The binder covers a surface of ubiquitin-related modifier 1 homolog where hydrophobic strand residues lie beside glycine-containing loops and an acidic patch that runs into a helix.

Target sequence: MVQLQIEFSGGLELLFGGEKKHSVDVTVAGEDDQLSMAPLLVWMRDNMLKERPEMFLKGDTVRPGVLVLINDTDWELTGNLESTVEDGDRVTFISTLHGG

The starting design is a 75-residue minibinder with two helices: NSEGLTPEEREEEREEIIEELARVLARYIRVAYELYEEIRRRFGDNGSPAARRYLAHLLRRAGELLRMLLALMAQ

Co-folded model of the target and the binder:
């Protein structure tokens, strides 16, 4: 179980019930308690997303135009879908194409 | 509007996103500069092709971030 702070802005919060900040406990599938972004996105789709999944995800990753930060670092610097997250991490999703 | 933010709140959010994007872009420039210095210190093309490809990747991503920033500012 990994405790995360998940944050949305740029309108993405509307896909998640309107709340910008979420404290969540993410259950790992019985392995080394390591969680990477790929399974995290799946978990978010199945447990947090309220509507219009195509506005958040395209295939197995975020839709183009969504900025993904892990503790203020762009996830492309830490491994994209293979980036790991740890207990207490803050993961931020910002839409740059739906700001209004 | 019942879907979230007032117009004033949306403008404040936009400014915050612009500032966050600018901070992320600045970090990319710092990392790219440090890598460029490492390649240059190795003299010529003795720097690894992998390091040069990574520098190119950082610059491409920085360009994407800049385009996102400019699009937000153009609203």
């Amino acid at each position: 179980m990994v405790q995360l702070q998940i944050e949305f802005s740029g309108g993405l919060e509307l896909l998640f019930g309107g709340e910008k900040k979420h404290s969540v406990d993410v259950t790992v599938a019985g392995e080394d308690d390591q969680l990477s972004m790929a399974p995290l996105l799946v978990w978010m789709r199945d447990n947090m997303l309220k509507e219009r999944p195509e506005m958040f995800l395209k295939g197995d990753t975020v839709r183009p135009g969504v900025l993904v930060l892990i503790n203020d670092t762009d996830w492309e610097l830490t491994g994209n879908l293979e980036s790991t997250v740890e207990d207490g991490d803050r993961v931020t999703f910002i839409s740059t194409l739906h700001g209004g | 509007n019942s879907e979230g933010l007032t117009p004033e709140e949306r403008e404040e959010e936009r400014e915050e996103i612009i500032e966050e994007l600018a901070r992320v872009l600045a970090r990319y420039i710092r990392v790219a500069y440090e890598l460029y210095e490492e390649i240059r210190r190795r003299f010529g093309d003795n720097g690894s092709p992998a390091a040069r490809r990574y520098l190119a990747h950082l610059l491409r991503r920085a360009g994407e971030l800049l385009r996102m920033l400019l699009a937000l500012m153009a609203q």

Every structure and every effect on binding described here is an estimate from computation, and none has been measured. Each mutant is built on the best design so far, the incumbent, and compared with it. Mutations always belong to the binder.

Binder H57, in the second helix, only grazes target E76. Is the H57→F mutant predicted to bind the target worse? No, far better, and it becomes the incumbent. F57 rests against E76, and its larger, nonpolar ring probably covers the carbon stem of the glutamate more fully than histidine does.

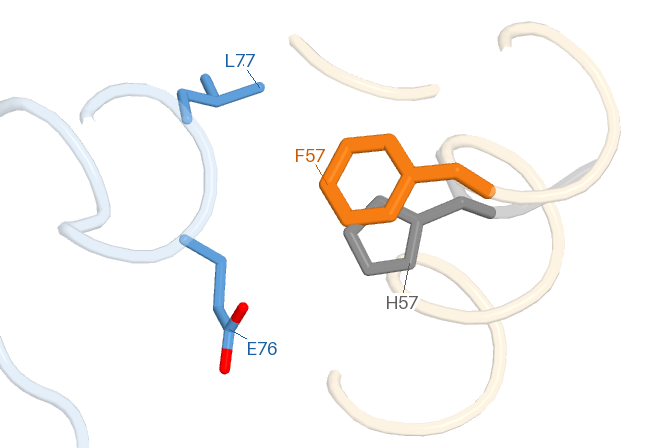
H57→F beside target E76 and L77, with the old side chain gray, the new one orange and target residues blue. Only one of the repeated predictions is pictured each time, with dashes for its possible hydrogen bonds; the text follows the consensus of the predictions, so the two can differ.

Binder I17, in the first helix, sits against target I94. Is I17→Y tolerated without loss of predicted affinity? No, much is lost. The mutant cannot be placed reliably on the target, so its contacts are unknown. A long ring with a polar tip may not fit where isoleucine meets the strand.

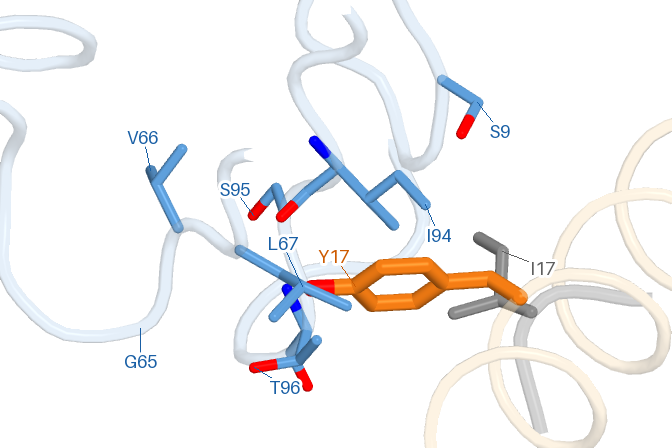
I17→Y overlaid on the incumbent's pose, near target L67, I94 and T96.

In the second helix, binder L58 brushes target L77, while binder M68 lies against target G65 and T96. Up, down, or flat: predicted binding after L58→M with M68→I? Far down, with no dependable pose. Branched isoleucine may fit the surface at G65 less well than flexible methionine, but either mutation could be responsible.

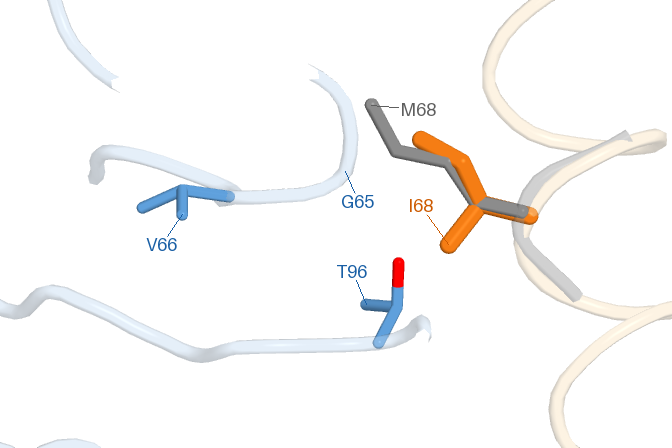
M68→I overlaid on the incumbent's pose, with target G65, V66 and T96.

Binder R61, in the second helix, forms a salt bridge with target D74 and leans on E76, while binder M68 covers target G65 and T96. Is the design expected to bind worse than the incumbent after R61→N with M68→D? Yes, far worse, and its placement is uncertain. Asparagine cannot keep the charge pair, and aspartate is costly to shield from water. Both are plausible causes, which this mutant cannot separate.

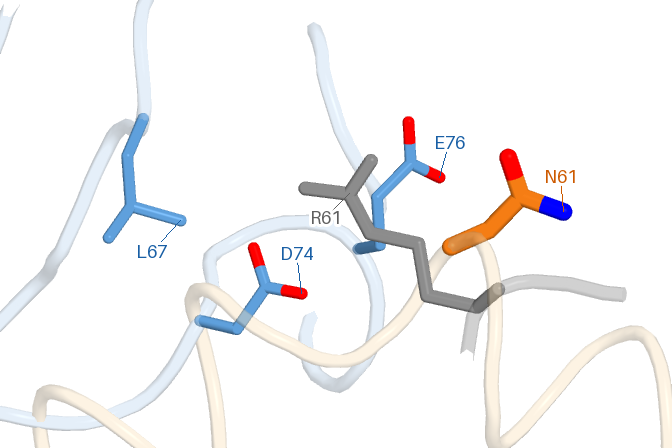
R61→N overlaid on the incumbent's pose, with target L67, D74 and E76.

Binder L5, in the opening loop, rests on target K20. Is the L5→M mutant predicted to bind worse? No, about equally, so the incumbent stays. M5 only skims K20, which suggests that close contact here contributes little.

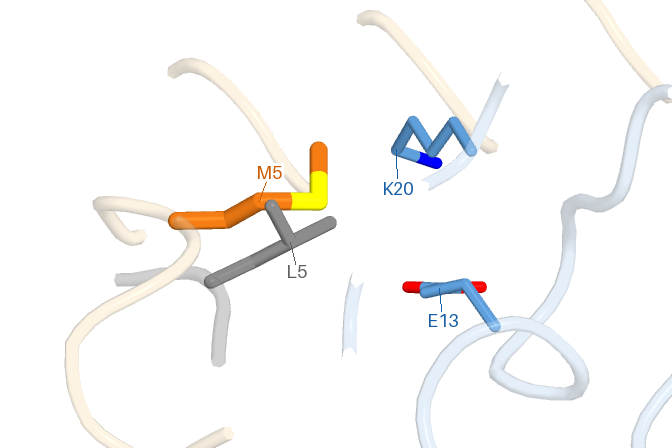
L5→M with target E13 and K20.

Binder A71, late in the second helix, makes slight contact with target L97. Is A71→T tolerated without loss of computed affinity? Yes, with little change, and it is not carried forward. T71 has no lasting contact with the target, so this position appears peripheral.

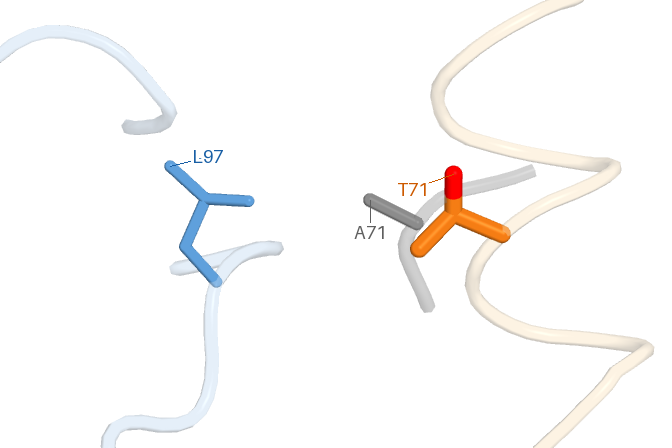
A71→T beside target L97.

Next door, binder L72 only just reaches target T96 in the incumbent. Up, down, or flat: modelled binding after L72→V? Up, and this mutant becomes the incumbent. V72 settles against T96. In the first helix, binder L21 gains contact with target L67 and T96, and binder R23 gains a hydrogen bond to the backbone of target D72. The shorter side chain may let both helices seat more closely.

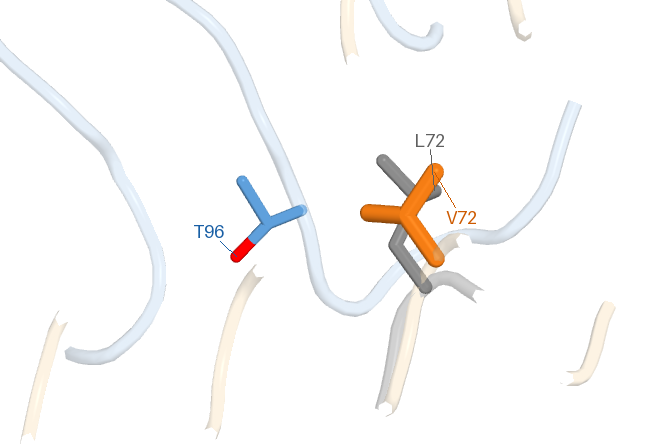
L72→V beside target T96.

Binder S2, in the opening loop, lightly touches target L14. Is the design predicted to be a worse binder than the incumbent after S2→L? No, it is about the same, and S2 stays. L2 finds no stable partner on the target. A hydrophobic side chain probably offers little unless the backbone holds it against a surface.

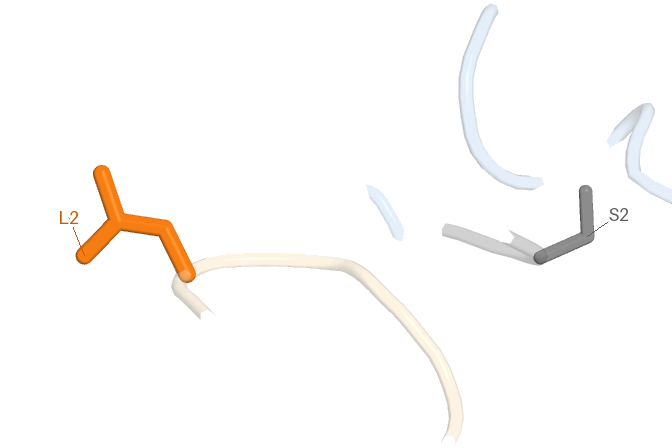
S2→L, with the earlier binder overlaid on the mutant's pose and no target residue near enough to draw.

Binder R23 lies against target D72 and hydrogen-bonds to its backbone, while binder V72 meets target T96. Is the mutant with R23→Q and V72→A expected to bind worse? Yes, far worse. Neither new residue keeps a consistent hold on the target, and binder L21 loses target L67. Both replacements may be too short to reach their partners, though their shares of the loss are unknown.

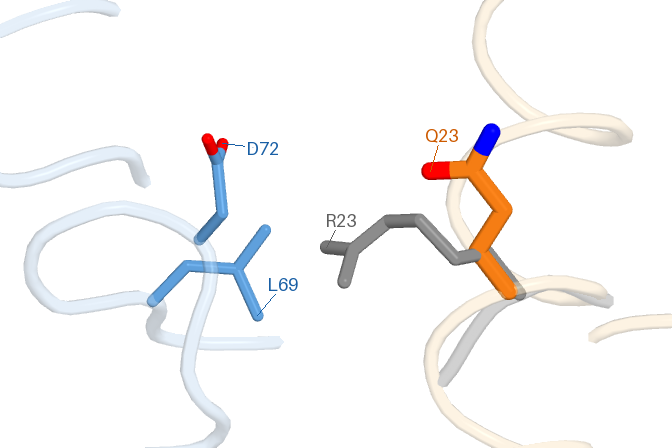
R23→Q with target L69 and D72.

In the incumbent, neither binder L5 in the loop nor binder V31 in the first helix has a persistent target contact. Is L5→M with V31→L tolerated without loss of predicted affinity? Yes, it even improves, and both mutations enter the incumbent. M5 grazes target K20, while L31 fits against target L77. Since L5→M alone makes little difference in an earlier incumbent, the likelier source of the gain is the longer reach of L31 to a hydrophobic partner.

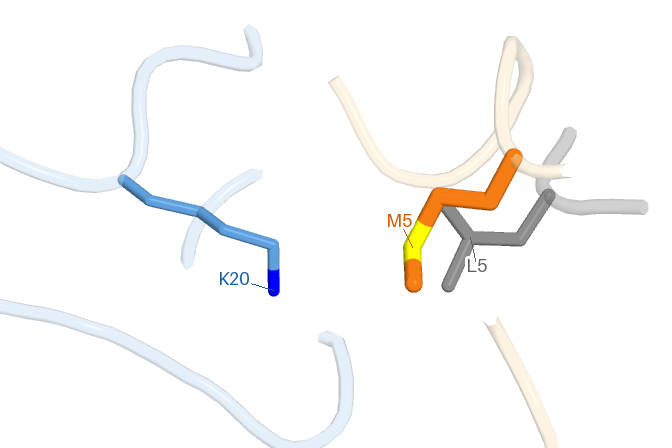
L5→M beside target K20.

Binder Y28, in the first helix, hydrogen-bonds to target D74 and lies across both D74 and L77. Up, down, or flat: computed binding after Y28→V? Sharply down, and no trustworthy pose emerges. Valine has neither the broad ring nor the hydroxyl, so it probably cannot serve this mixed polar and hydrophobic patch.

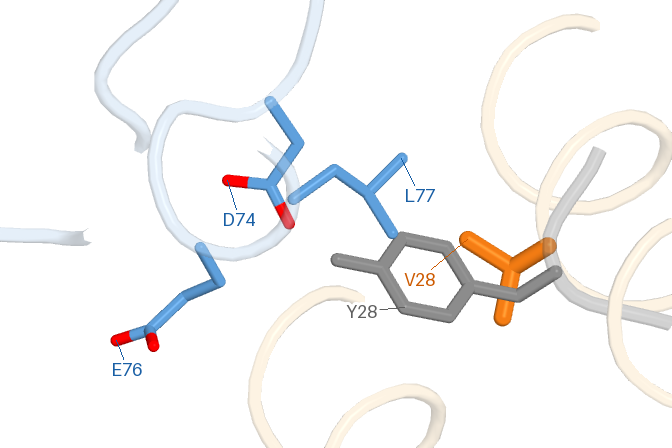
Y28→V overlaid on the incumbent's pose, with target D74, E76 and L77.

Binder V72 sits against target T96. Is the design predicted to bind worse than the incumbent after V72→H? Yes, worse. H72 keeps the T96 contact and adds a hydrogen bond to the backbone of target S95, but binder E3, L21 and V24 lose their contacts with target L14, T96 and D74, respectively. As with leucine here, extra bulk seems to disturb the seating elsewhere, at a cost the new bond does not repay.

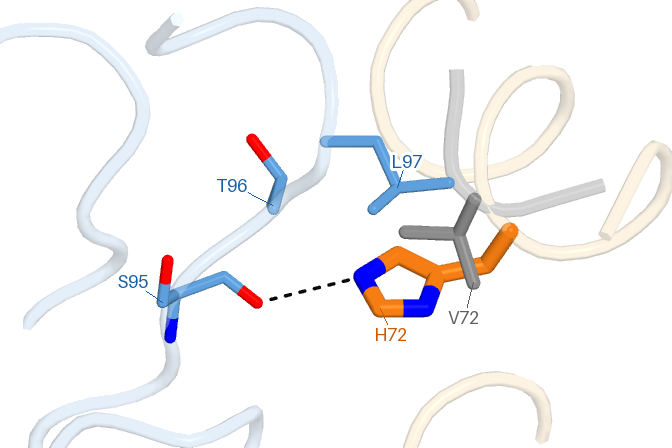
V72→H with target S95, T96 and L97.

Binder R61 pairs its charge with target D74 and touches target E76. Is the R61→H mutant expected to bind worse? Yes, much worse, with no well-defined placement. Histidine is shorter and mostly uncharged at neutral pH, so loss of the salt bridge is a likely cause. That reading also fits the earlier mutant carrying R61→N.

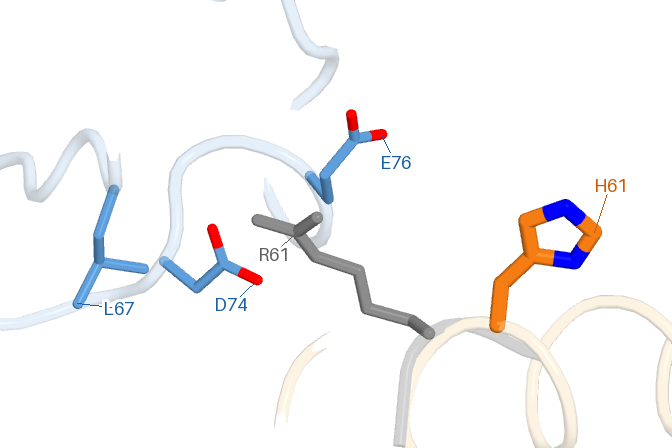
R61→H overlaid on the incumbent's pose, with target L67, D74 and E76.

Binder E3, in the opening loop, leans on target L14, and binder L21 spans target L67 and T96. Is E3→P with L21→H tolerated without loss of modelled affinity? No, the loss is large. Neither new residue stays in contact with the target, the binder shifts, and its R27 leaves target L77. A polar ring probably suits the site at L67 poorly, although proline may also reshape the loop.

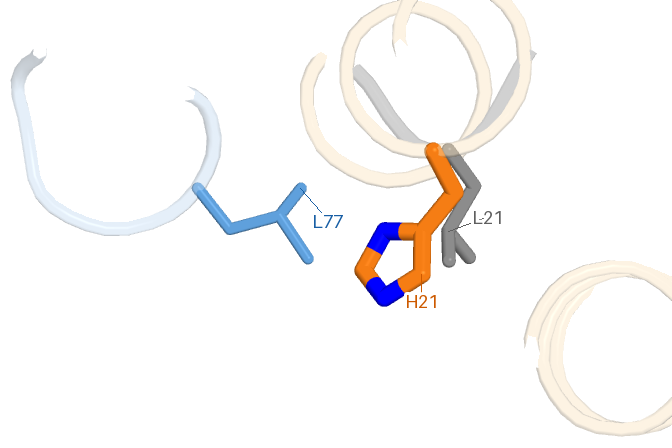
L21→H with target L77, the earlier binder overlaid on the mutant's pose.

Binder L21 contacts target L67 and T96, while binder Y28 engages target D74 and L77. Up, down, or flat: predicted binding after L21→I with Y28→V? Far down, and the bound arrangement is unresolved. Y28→V alone brings a large predicted loss, so this mutant says little about whether isoleucine is acceptable at position 21.

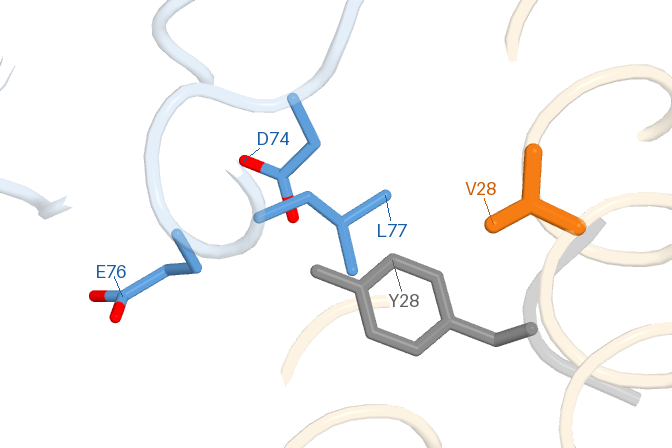
Y28→V from the double mutant, overlaid on the incumbent's pose near target D74, E76 and L77.

Binder E20, in the first helix, touches target I94 and sits near the like charge of target D72. Is the design expected to bind worse than the incumbent after E20→A? No, about the same, and E20 stays. A20 scarcely reaches I94, and binder R23 no longer lies snugly against D72. Relief from charge repulsion may roughly cancel the lost contact.

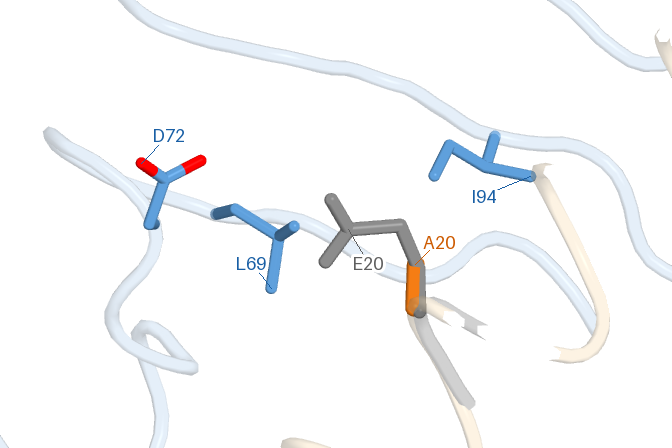
E20→A with target L69, D72 and I94.

Binder E13, in the first helix, touches target S9 and forms a salt bridge with target K20, close to the target's own E13. Binder Y28 holds target D74 and L77. Is the mutant with E13→D and Y28→S predicted to bind worse? Yes, far worse. D13 keeps the salt bridge and hydrogen-bonds to the backbone of target G10, and binder V24 gains target L69. However, S28 has no steady partner, binder R23 loses target D72, and binder R27 loses target L77. Removal of the tyrosine is the likelier cause, given Y28→V, but the two mutations are not tested apart.

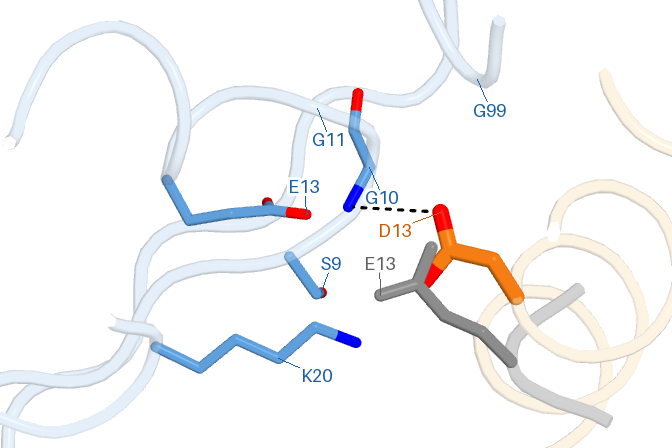
E13→D with target S9, G10, E13 and K20.

The best design overall carries L5→M, V31→L, H57→F and L72→V, and is predicted to bind far better than the start, with a confidently modelled interface.

Its sequence is: NSEGMTPEEREEEREEIIEELARVLARYIRLAYELYEEIRRRFGDNGSPAARRYLAFLLRRAGELLRMLLAVMAQ

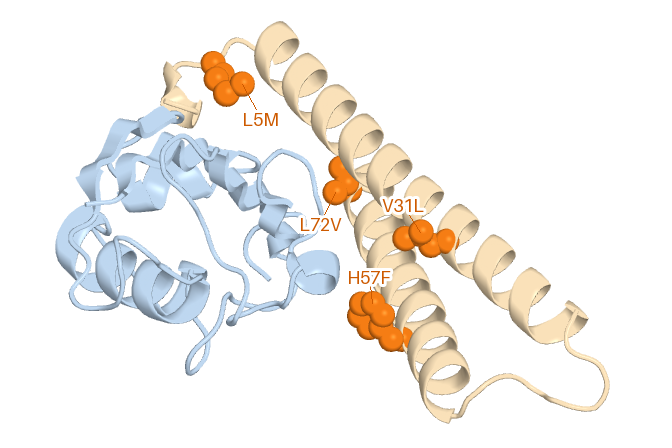
The final complex, with the target pale blue, the binder pale orange and the side chains that differ from the start as orange spheres.

At the target's acidic patch and adjoining helix, the predictions favor a binder with tyrosine at 28, to hydrogen-bond to target D74 and cover L77, and arginine at 61, to pair with D74. Beside them, phenylalanine at 57 suits target E76, and leucine at 31 probably adds useful contact with L77.

Over the target's strands and nearby loops, the predictions favor nonpolar side chains of fitting size: binder I17 against target I94, and a compact V72 against target T96. Binder L21 against target L67 and T96, M68 against G65 and T96, and R23 reaching the D72 backbone also look worth keeping, though that evidence comes from double mutants. The single substitutions tried at binder positions 2, 5, 20 and 71 matter little.

The changes to avoid, by these predictions, are a bulky ring at 17, larger side chains at 72, small residues at 28 and loss of the long, positive side chain at 61. Polar or charged residues at 21 and 68 are probably unwelcome too.